A methionine near the target's C-terminus marked the binding site, a mostly helical patch of nonpolar and charged side chains. The target was a clostridial anaerobic ribonucleoside-triphosphate reductase-activating protein, possibly just one domain of it, and the binder was a nanobody. All structures and outcomes were computed, with each edit's effect inferred from a prediction of the interface rather than measured.

Target sequence: MEERVYVRLSGIAYESLVNGPGIRRVLFSQGCKHNCKGCFNPDTHCFDGGKEFAADDLVKDILQNPMLRGVTFSGGDPLEQADKFAYIASKLKSKGLNIWCYTGYTFEYIIENSHKHKGWKELLDNINVLVDGKFQIENKVEGLRFRGSSNQRIIDVKKSMVSGDVITLDY

Starting nanobody: QVQLVESGGGLVQAGDSLRLSCAASGRLSANYIMGWFRQAPGKERERVASIRVFKGSTDYADSVKGRFTISRDNAKRTLYLQMNTLKPEDTAVYYCAAKDITGETYWGQGTQVTVSS

Folding the sequences together gives this model.
């Protein structure tokens, strides 16, 4: 317990209904140390310039809320702190929580480049769903659940990695 | 560990067709590129064809373009090489290869293809 894992977050939504199915804790990754997108959501605690959290403290707090179906990683790209989110995911997955991750990268890019990026493979191994692709105003579609533009995909990570096809989920 | 086993090789006549198969077994952790290589006696191993598993894009050596087709059957976890209009210069041991998410490359043991004139 001498070396703790720390992650930098731009915000936390404690009980969200719009970042995946069910009631979810949302951890908004700090992509840089300056901004938290989504900080104007009344259910979101925002940390101007970001704030460091001990991963084990976040896990403990998440596990104390029995109403949570899962946890969502979002914000600035979680892949920029992939090893830290992978650690969190592994601890929560072992307790039966469902893990979603939003990213601006594509699944294909992540797969092909994982050997070059610390934590990318481990993150994919420990999440259930990847929502990939940047939001694109030119591809915006009203009424999409859990994504905003048609280029984004809701991917079953394990089935995709096992099958060699990108397996998407409908919501 | 991924294990790759080739089959479908043999002796054929020039102009014939042959389909090679590569069955993948074991831990299939997201092989993101797969391919066929060949090695003729006394020559370096050369790439014949490759496919990017999730992107679906294919690439071929110039010597086989238009004659060979690489494809996958994900349900059977099998990679194929359809070889049409075979020539004596296609004679080689053909190897299946896969690169996985860790960057490690796995090779099959090879299957002999011999094309007589």
């Amino acid at each position: 317990m001498e070396e703790r894992v720390y992650v930098r977050l731009s915000g936390i939504a404690y009980e969200s209904l719009v970042n995946g199915p069910g009631i979810r804790r949302v951890l908004f990754s700090q992509g840089c140390k300056h901004n938290c997108k989504g900080c104007f959501n009344p259910d979101t605690h925002c940390f101007d310039g970001g704030k460091e959290f001990a991963a084990d403290d976040l896990v403990k707090d998440i596990l104390q809320n029995p109403m949570l179906r899962g946890v969502t990683f979002s914000g600035g790209d979680p892949l920029e702190q992939a090893d830290k989110f992978a650690y969190i995911a592994s601890k929560l997955k072992s307790k039966g929580l469902n893990i979603w991750c939003y990213t601006g990268y594509t699944f294909e890019y992540i797969i092909e480049n994982s050997h070059k990026h610390k934590g990318w493979k481990e993150l994919l191994d420990n999440i259930n769903v990847l929502v990939d692709g940047k939001f694109q105003i030119e591809n915006k579609v009203e009424g999409l659940r859990f994504r905003g533009s048609s280029n984004q995909r809701i991917i079953d990570v394990k089935k995709s990695m096992v099958s060699g096809d990108v397996i998407t989920l409908d919501y | 560990q991924v294990q790759l086993v080739e089959s479908g090789g043999g002796l054929v006549q020039a102009g014939d067709s042959l389909r090679l198969s590569c069955a993948a077994s074991g831990r299939l952790s997201a092989n993101y590129i797969m391919g066929w290589f060949r090695q003729a006696p006394g020559k370096e191993r050369e790439r014949v064809a490759s496919i990017r598993v999730f992107k679906g894009s294919t690439d071929y050596a110039d010597s086989v373009k238009g004659r060979f087709t690489i494809s996958r059957d994900n349900a059977k976890r099998t990679l194929y090489l359809q070889m049409n209009t075979l020539k004596p210069e296609d004679t080689a041991v053909y190897y299946c290869a896969a690169k996985d998410i860790t960057g490690e490359t796995y090779w099959g043991q090879g299957t002999q293809v011999t094309v007589s004139s």

Numbering ran sequentially along each chain, not by an antibody scheme. All residues named below with numbers from 107 upward belong to the target, and the rest to the binder. Each candidate was made from and compared with the template, the best design up to that point.

The first candidate combined S29F and A30G in CDR1 with I101Y in CDR3. S29 had no stable contact, A30 rested against the target's M161, and I101 touched I111, S114 and K121. It was predicted to bind much more tightly and became the template. F29 covered M161 and V162, while G30 formed a backbone hydrogen bond with M161. Y101 lay against I111, K121, D125 and M161, hydrogen-bonded to D125, and made backbone hydrogen bonds with S114 and H115. This comparison could not separate the edits' contributions.

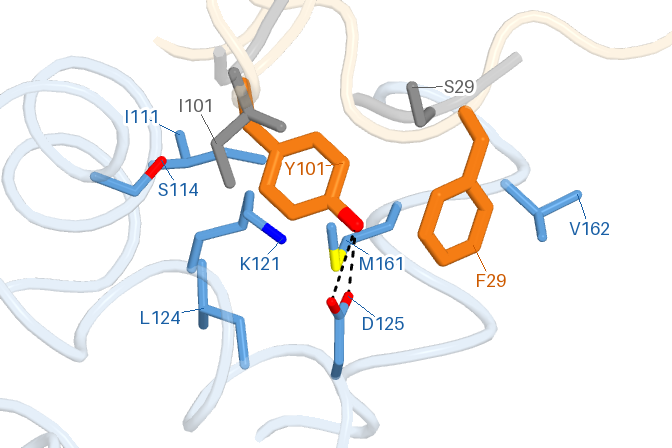
I101Y and S29F are shown near target I111, K121, D125, M161 and V162, with old side chains gray, new ones orange and target residues blue. Throughout, dashed lines are the polar contacts of just the one model drawn; the discussion ignores those that don't recur across predictions.

F54K replaced a CDR2 ring that lay among the target's F107, I111, S160, G164 and D165. By the model, this candidate was far less likely to bind, and it could not be placed reliably. A flexible, charged lysine probably suited this partly nonpolar surface poorly.

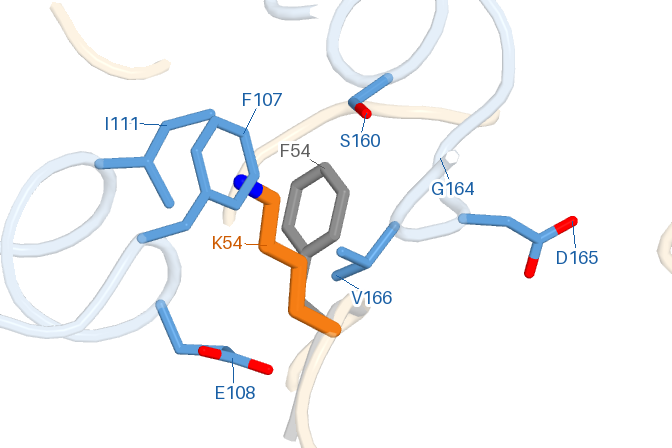
F54K is laid onto the template's pose near target F107, I111, S160 and D165.

F29W, K55R and T102E came together. F29 had touched M161 and V162, K55 had contacted E108 and formed a salt bridge with E112, and T102 had rested on K121. The set was expected to reduce affinity sharply. W29 met S163 instead and hydrogen-bonded to its backbone, R55 kept the lysine's contacts, and E102 gained a salt bridge with K121. Y32 lost its contact with H115, and Y101 no longer lay against D125. These shifts may have outweighed the new polar bonds, but no single edit could be blamed.

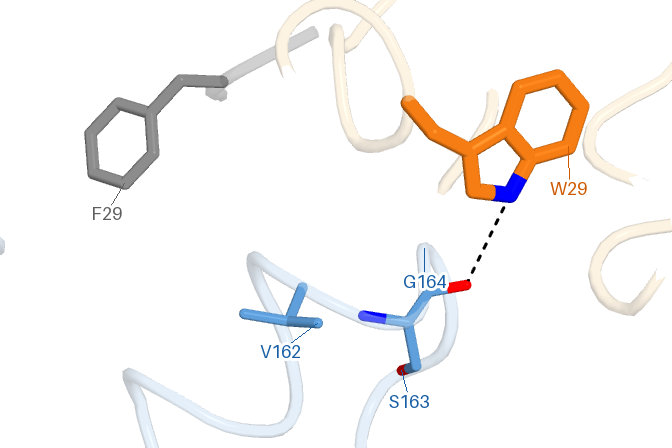
F29W is shown near target V162, S163 and G164, with the old binder laid onto the new pose.

Y101L exchanged the tyrosine spanning I111, K121, D125 and M161 for leucine. Predicted binding was much weaker. Leucine kept the backbone hydrogen bonds and touched I111, S114 and K121, but reached neither D125 nor M161, and several contacts elsewhere lapsed. The tyrosine's length and hydroxyl therefore appeared to supply what a shorter, purely nonpolar side chain could not.

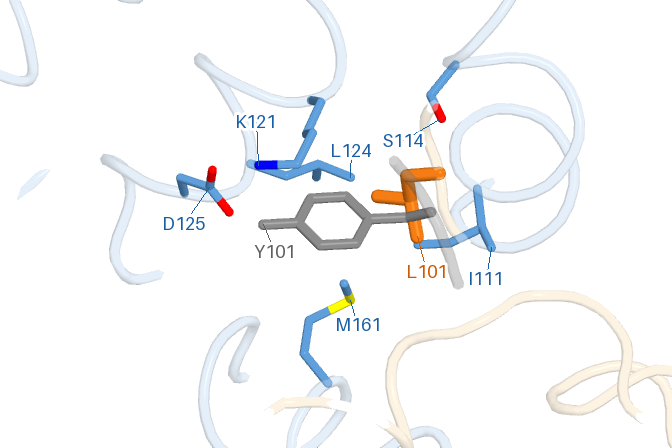
Y101L is shown near target I111, K121, D125 and M161.

F54A cut the ring beside the target's F107 and I111 down to a methyl group. The candidate was much less likely to bind, by the model, and had no dependable pose. Since alanine added no charge, loss of the ring's broad surface seemed sufficient to undermine the interface.

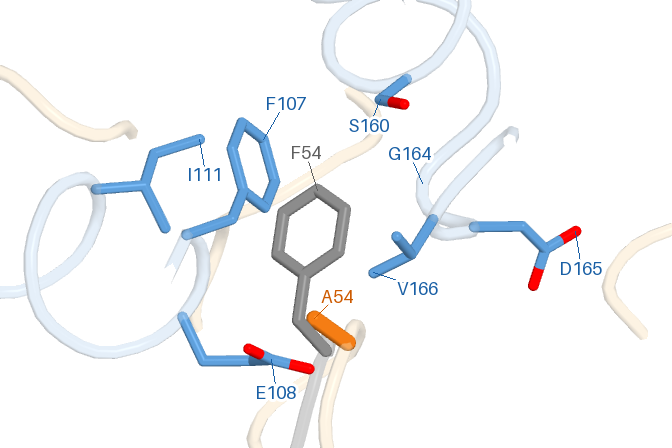
F54A is laid onto the template's pose near target F107, I111 and G164.

G30I and Y101H altered the glycine bonded to the M161 backbone and the tyrosine bonded to D125. A large drop in affinity was expected, and the binding arrangement was uncertain. Isoleucine may have crowded the backbone approach, or histidine may have fallen short of D125.

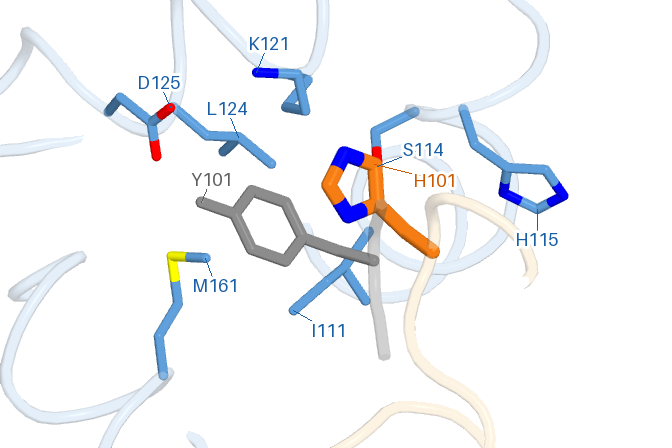
Y101H is laid onto the template's pose near target I111, H115, K121 and D125.

Y101K put a lysine where the tyrosine had met I111, K121, D125 and M161. It was predicted to bind far more weakly, with no reliable placement. Although lysine could in principle pair with D125, it lacked a flat ring and would have brought positive charge close to the target's K121.

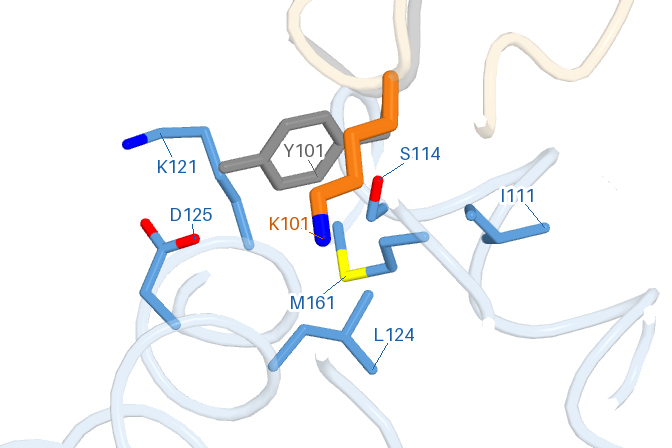
Y101K is laid onto the template's pose near target I111, K121, D125 and M161.

F29S restored the original serine in place of the ring on M161 and V162. Expected affinity was essentially unchanged, and the template kept F29. Serine only grazed those residues, so the ring appeared dispensable, and the first candidate's gain probably came from A30G, I101Y or both.

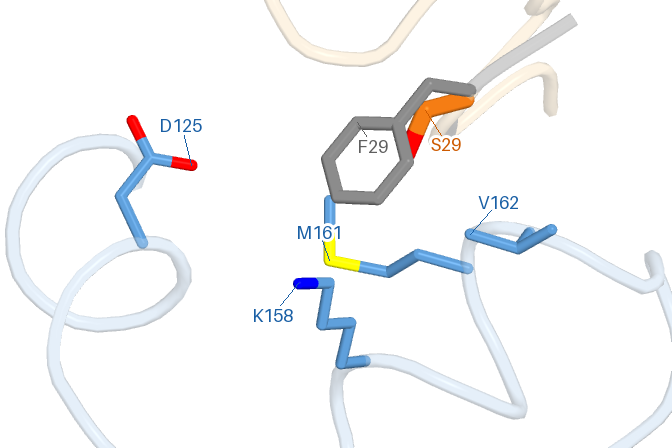
F29S is shown near target M161 and V162.

Y32F and F54Y changed the CDR1 tyrosine touching E112 and H115 and the CDR2 phenylalanine beside F107 and I111. The pair was expected to enhance affinity and became the template. F32 added contact with I111, while Y54 retained the ring's contacts and hydrogen-bonded to the S160 backbone. The binder's N74 also gained a hydrogen bond to the G164 backbone, and K99 met H115. Better nonpolar contact and added hydrogen bonding were both plausible causes, and neither edit was tested alone.

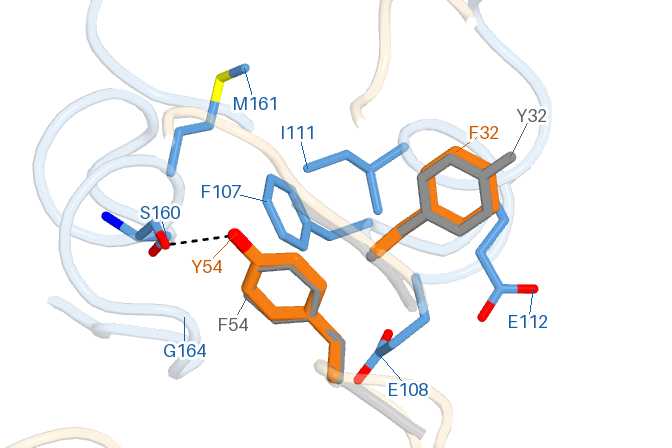
F54Y and Y32F are shown near target F107, I111, E112 and S160.

The next candidate carried L28N, G30R and Y54Q. L28 had only brushed M161 and V162, G30 had bonded to the M161 backbone, and Y54 had covered F107 and I111 while bonding to S160. The model made it far less likely to bind and left its position unresolved. Losing the ring at 54 or adding bulk at 30 could each have been responsible, and the effect of L28N was unknown.

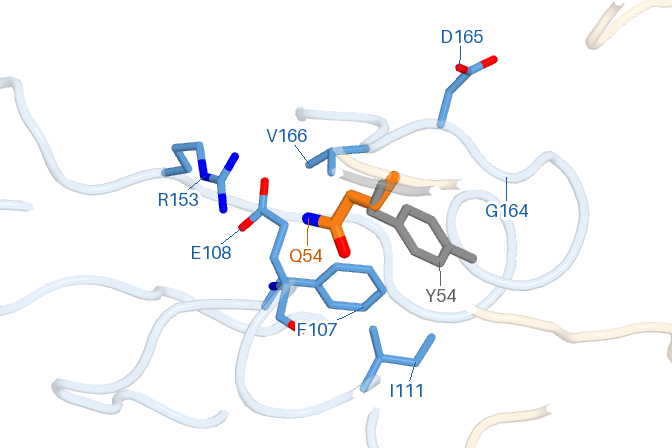
Y54Q is laid onto the template's pose near target F107, I111, G164 and D165.

G30D alone placed an acidic side chain at the backbone contact with the target's M161. It was expected to reduce affinity greatly, and no trustworthy pose emerged. The close approach probably left little room for a side chain, particularly a charged one, consistent with the earlier candidates carrying isoleucine or arginine there.

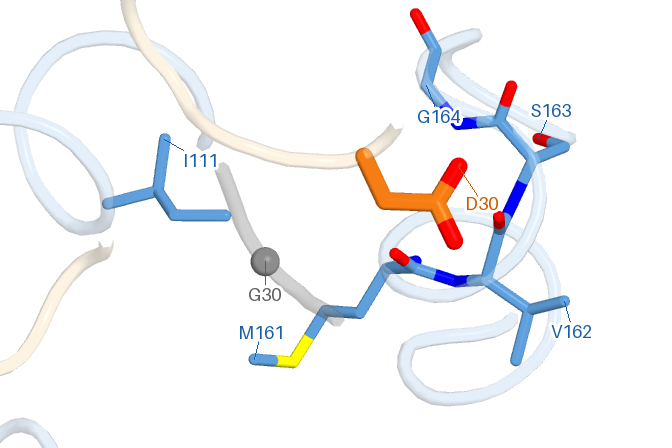
G30D is laid onto the template's pose near target I111, M161 and V162.

K55Y and Y101S replaced the lysine paired with E112 and the tyrosine reaching D125 and M161. This candidate was predicted to bind much more weakly and could not be positioned with confidence. Serine's small size could have sufficed, given the other results at 101, so the cost of removing the lysine's charge remained unclear.

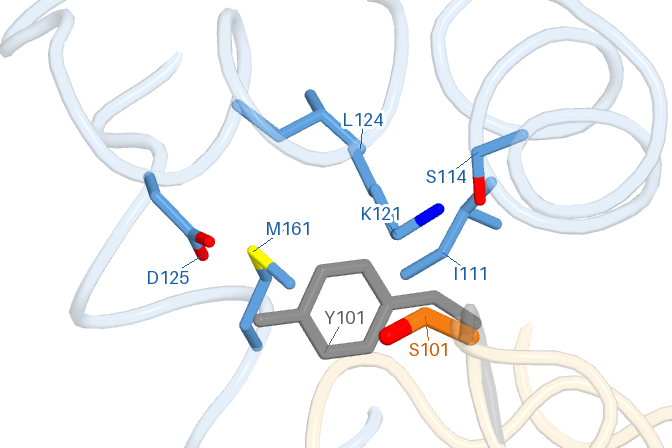
Y101S is laid onto the template's pose near target I111, K121, D125 and M161.

N31I changed a CDR1 asparagine that had no persistent target contact. The candidate was predicted to bind more tightly and became the template. Isoleucine made no persistent contact either, so the contacts did not explain the gain. An effect on loop shape was possible.

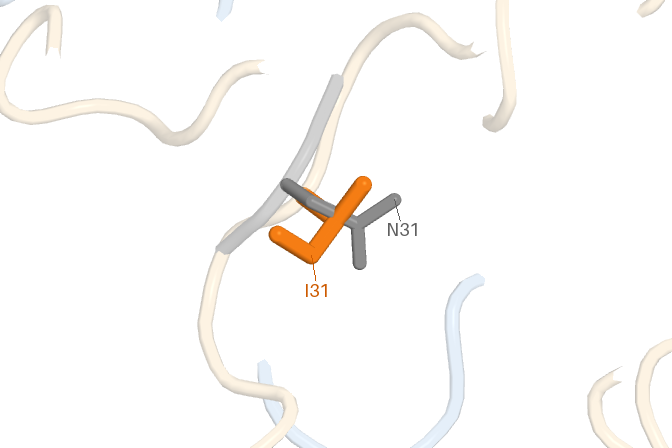
N31I is shown with no target residue close enough to be drawn.

F29K substituted lysine for the ring against the target's M161 and V162. By the model, it was about as likely to bind, and the template stayed as it was. K29 touched M161 and formed a salt bridge with D125, Y54 gained a hydrogen bond to the M161 backbone, and Y101 lost contact with I111. As with serine, the result suggested a tolerant position.

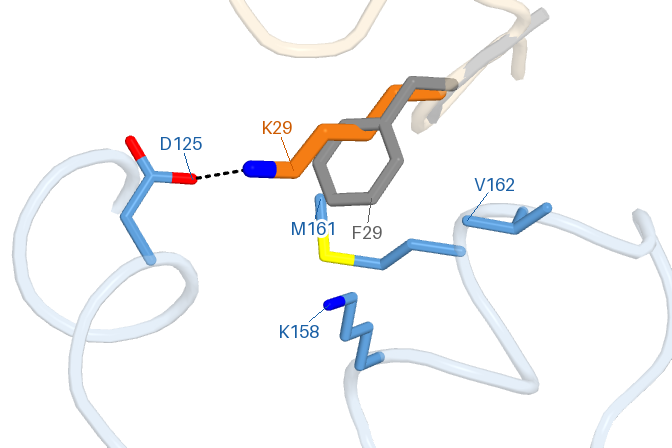
F29K is shown near target D125, M161 and V162.

G103T enlarged a CDR3 glycine that lightly touched the target's H115. The edit was expected to reduce affinity and was not kept. Threonine settled against H115, but F32 lost contact with that histidine and Y101 lost its backbone hydrogen bond to it. The added side chain apparently displaced more useful interactions.

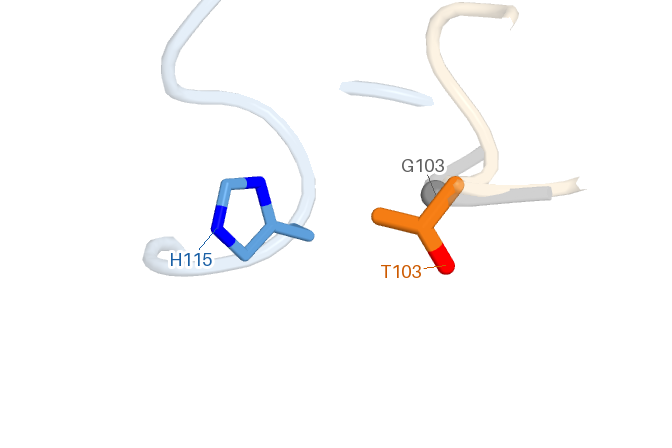
G103T is shown beside target H115.

The best design overall carried S29F, A30G, N31I, Y32F, F54Y and I101Y. It was predicted to bind much more tightly than the starting nanobody, through a confidently modelled interface.

Final nanobody: QVQLVESGGGLVQAGDSLRLSCAASGRLFGIFIMGWFRQAPGKERERVASIRVYKGSTDYADSVKGRFTISRDNAKRTLYLQMNTLKPEDTAVYYCAAKDYTGETYWGQGTQVTVSS

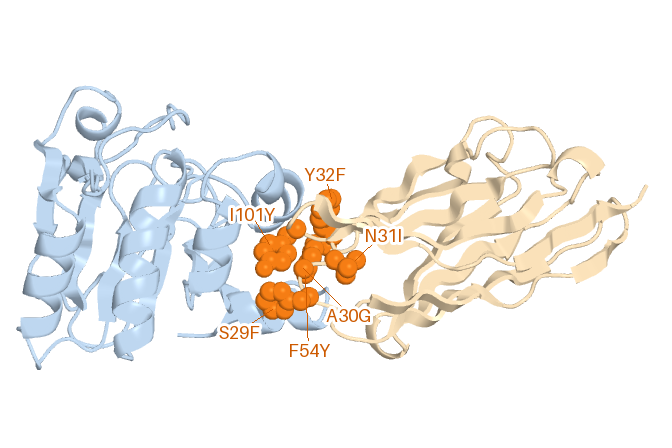
The whole final complex is shown with the target pale blue, the binder pale orange and side chains that differ from the start as orange spheres.

For this target, the predictions favored aromatic anchors on the binder: tyrosine at 101, spanning I111, K121 and M161 and bonding to D125, and a ring at 54 over F107 and I111, with tyrosine there also reaching the S160 backbone. They favored glycine at 30, bonded to the M161 backbone, and at 103, beside H115. The best design also had phenylalanine at 32 against I111 and H115, isoleucine at 31, and R52 and K55 paired with E112, although the need for those charges was not isolated. Position 29 accepted phenylalanine, serine or lysine. The predictions argued against small, aliphatic or charged replacements for the anchors, against bulk at the glycines, and against assuming that an added salt bridge would strengthen binding.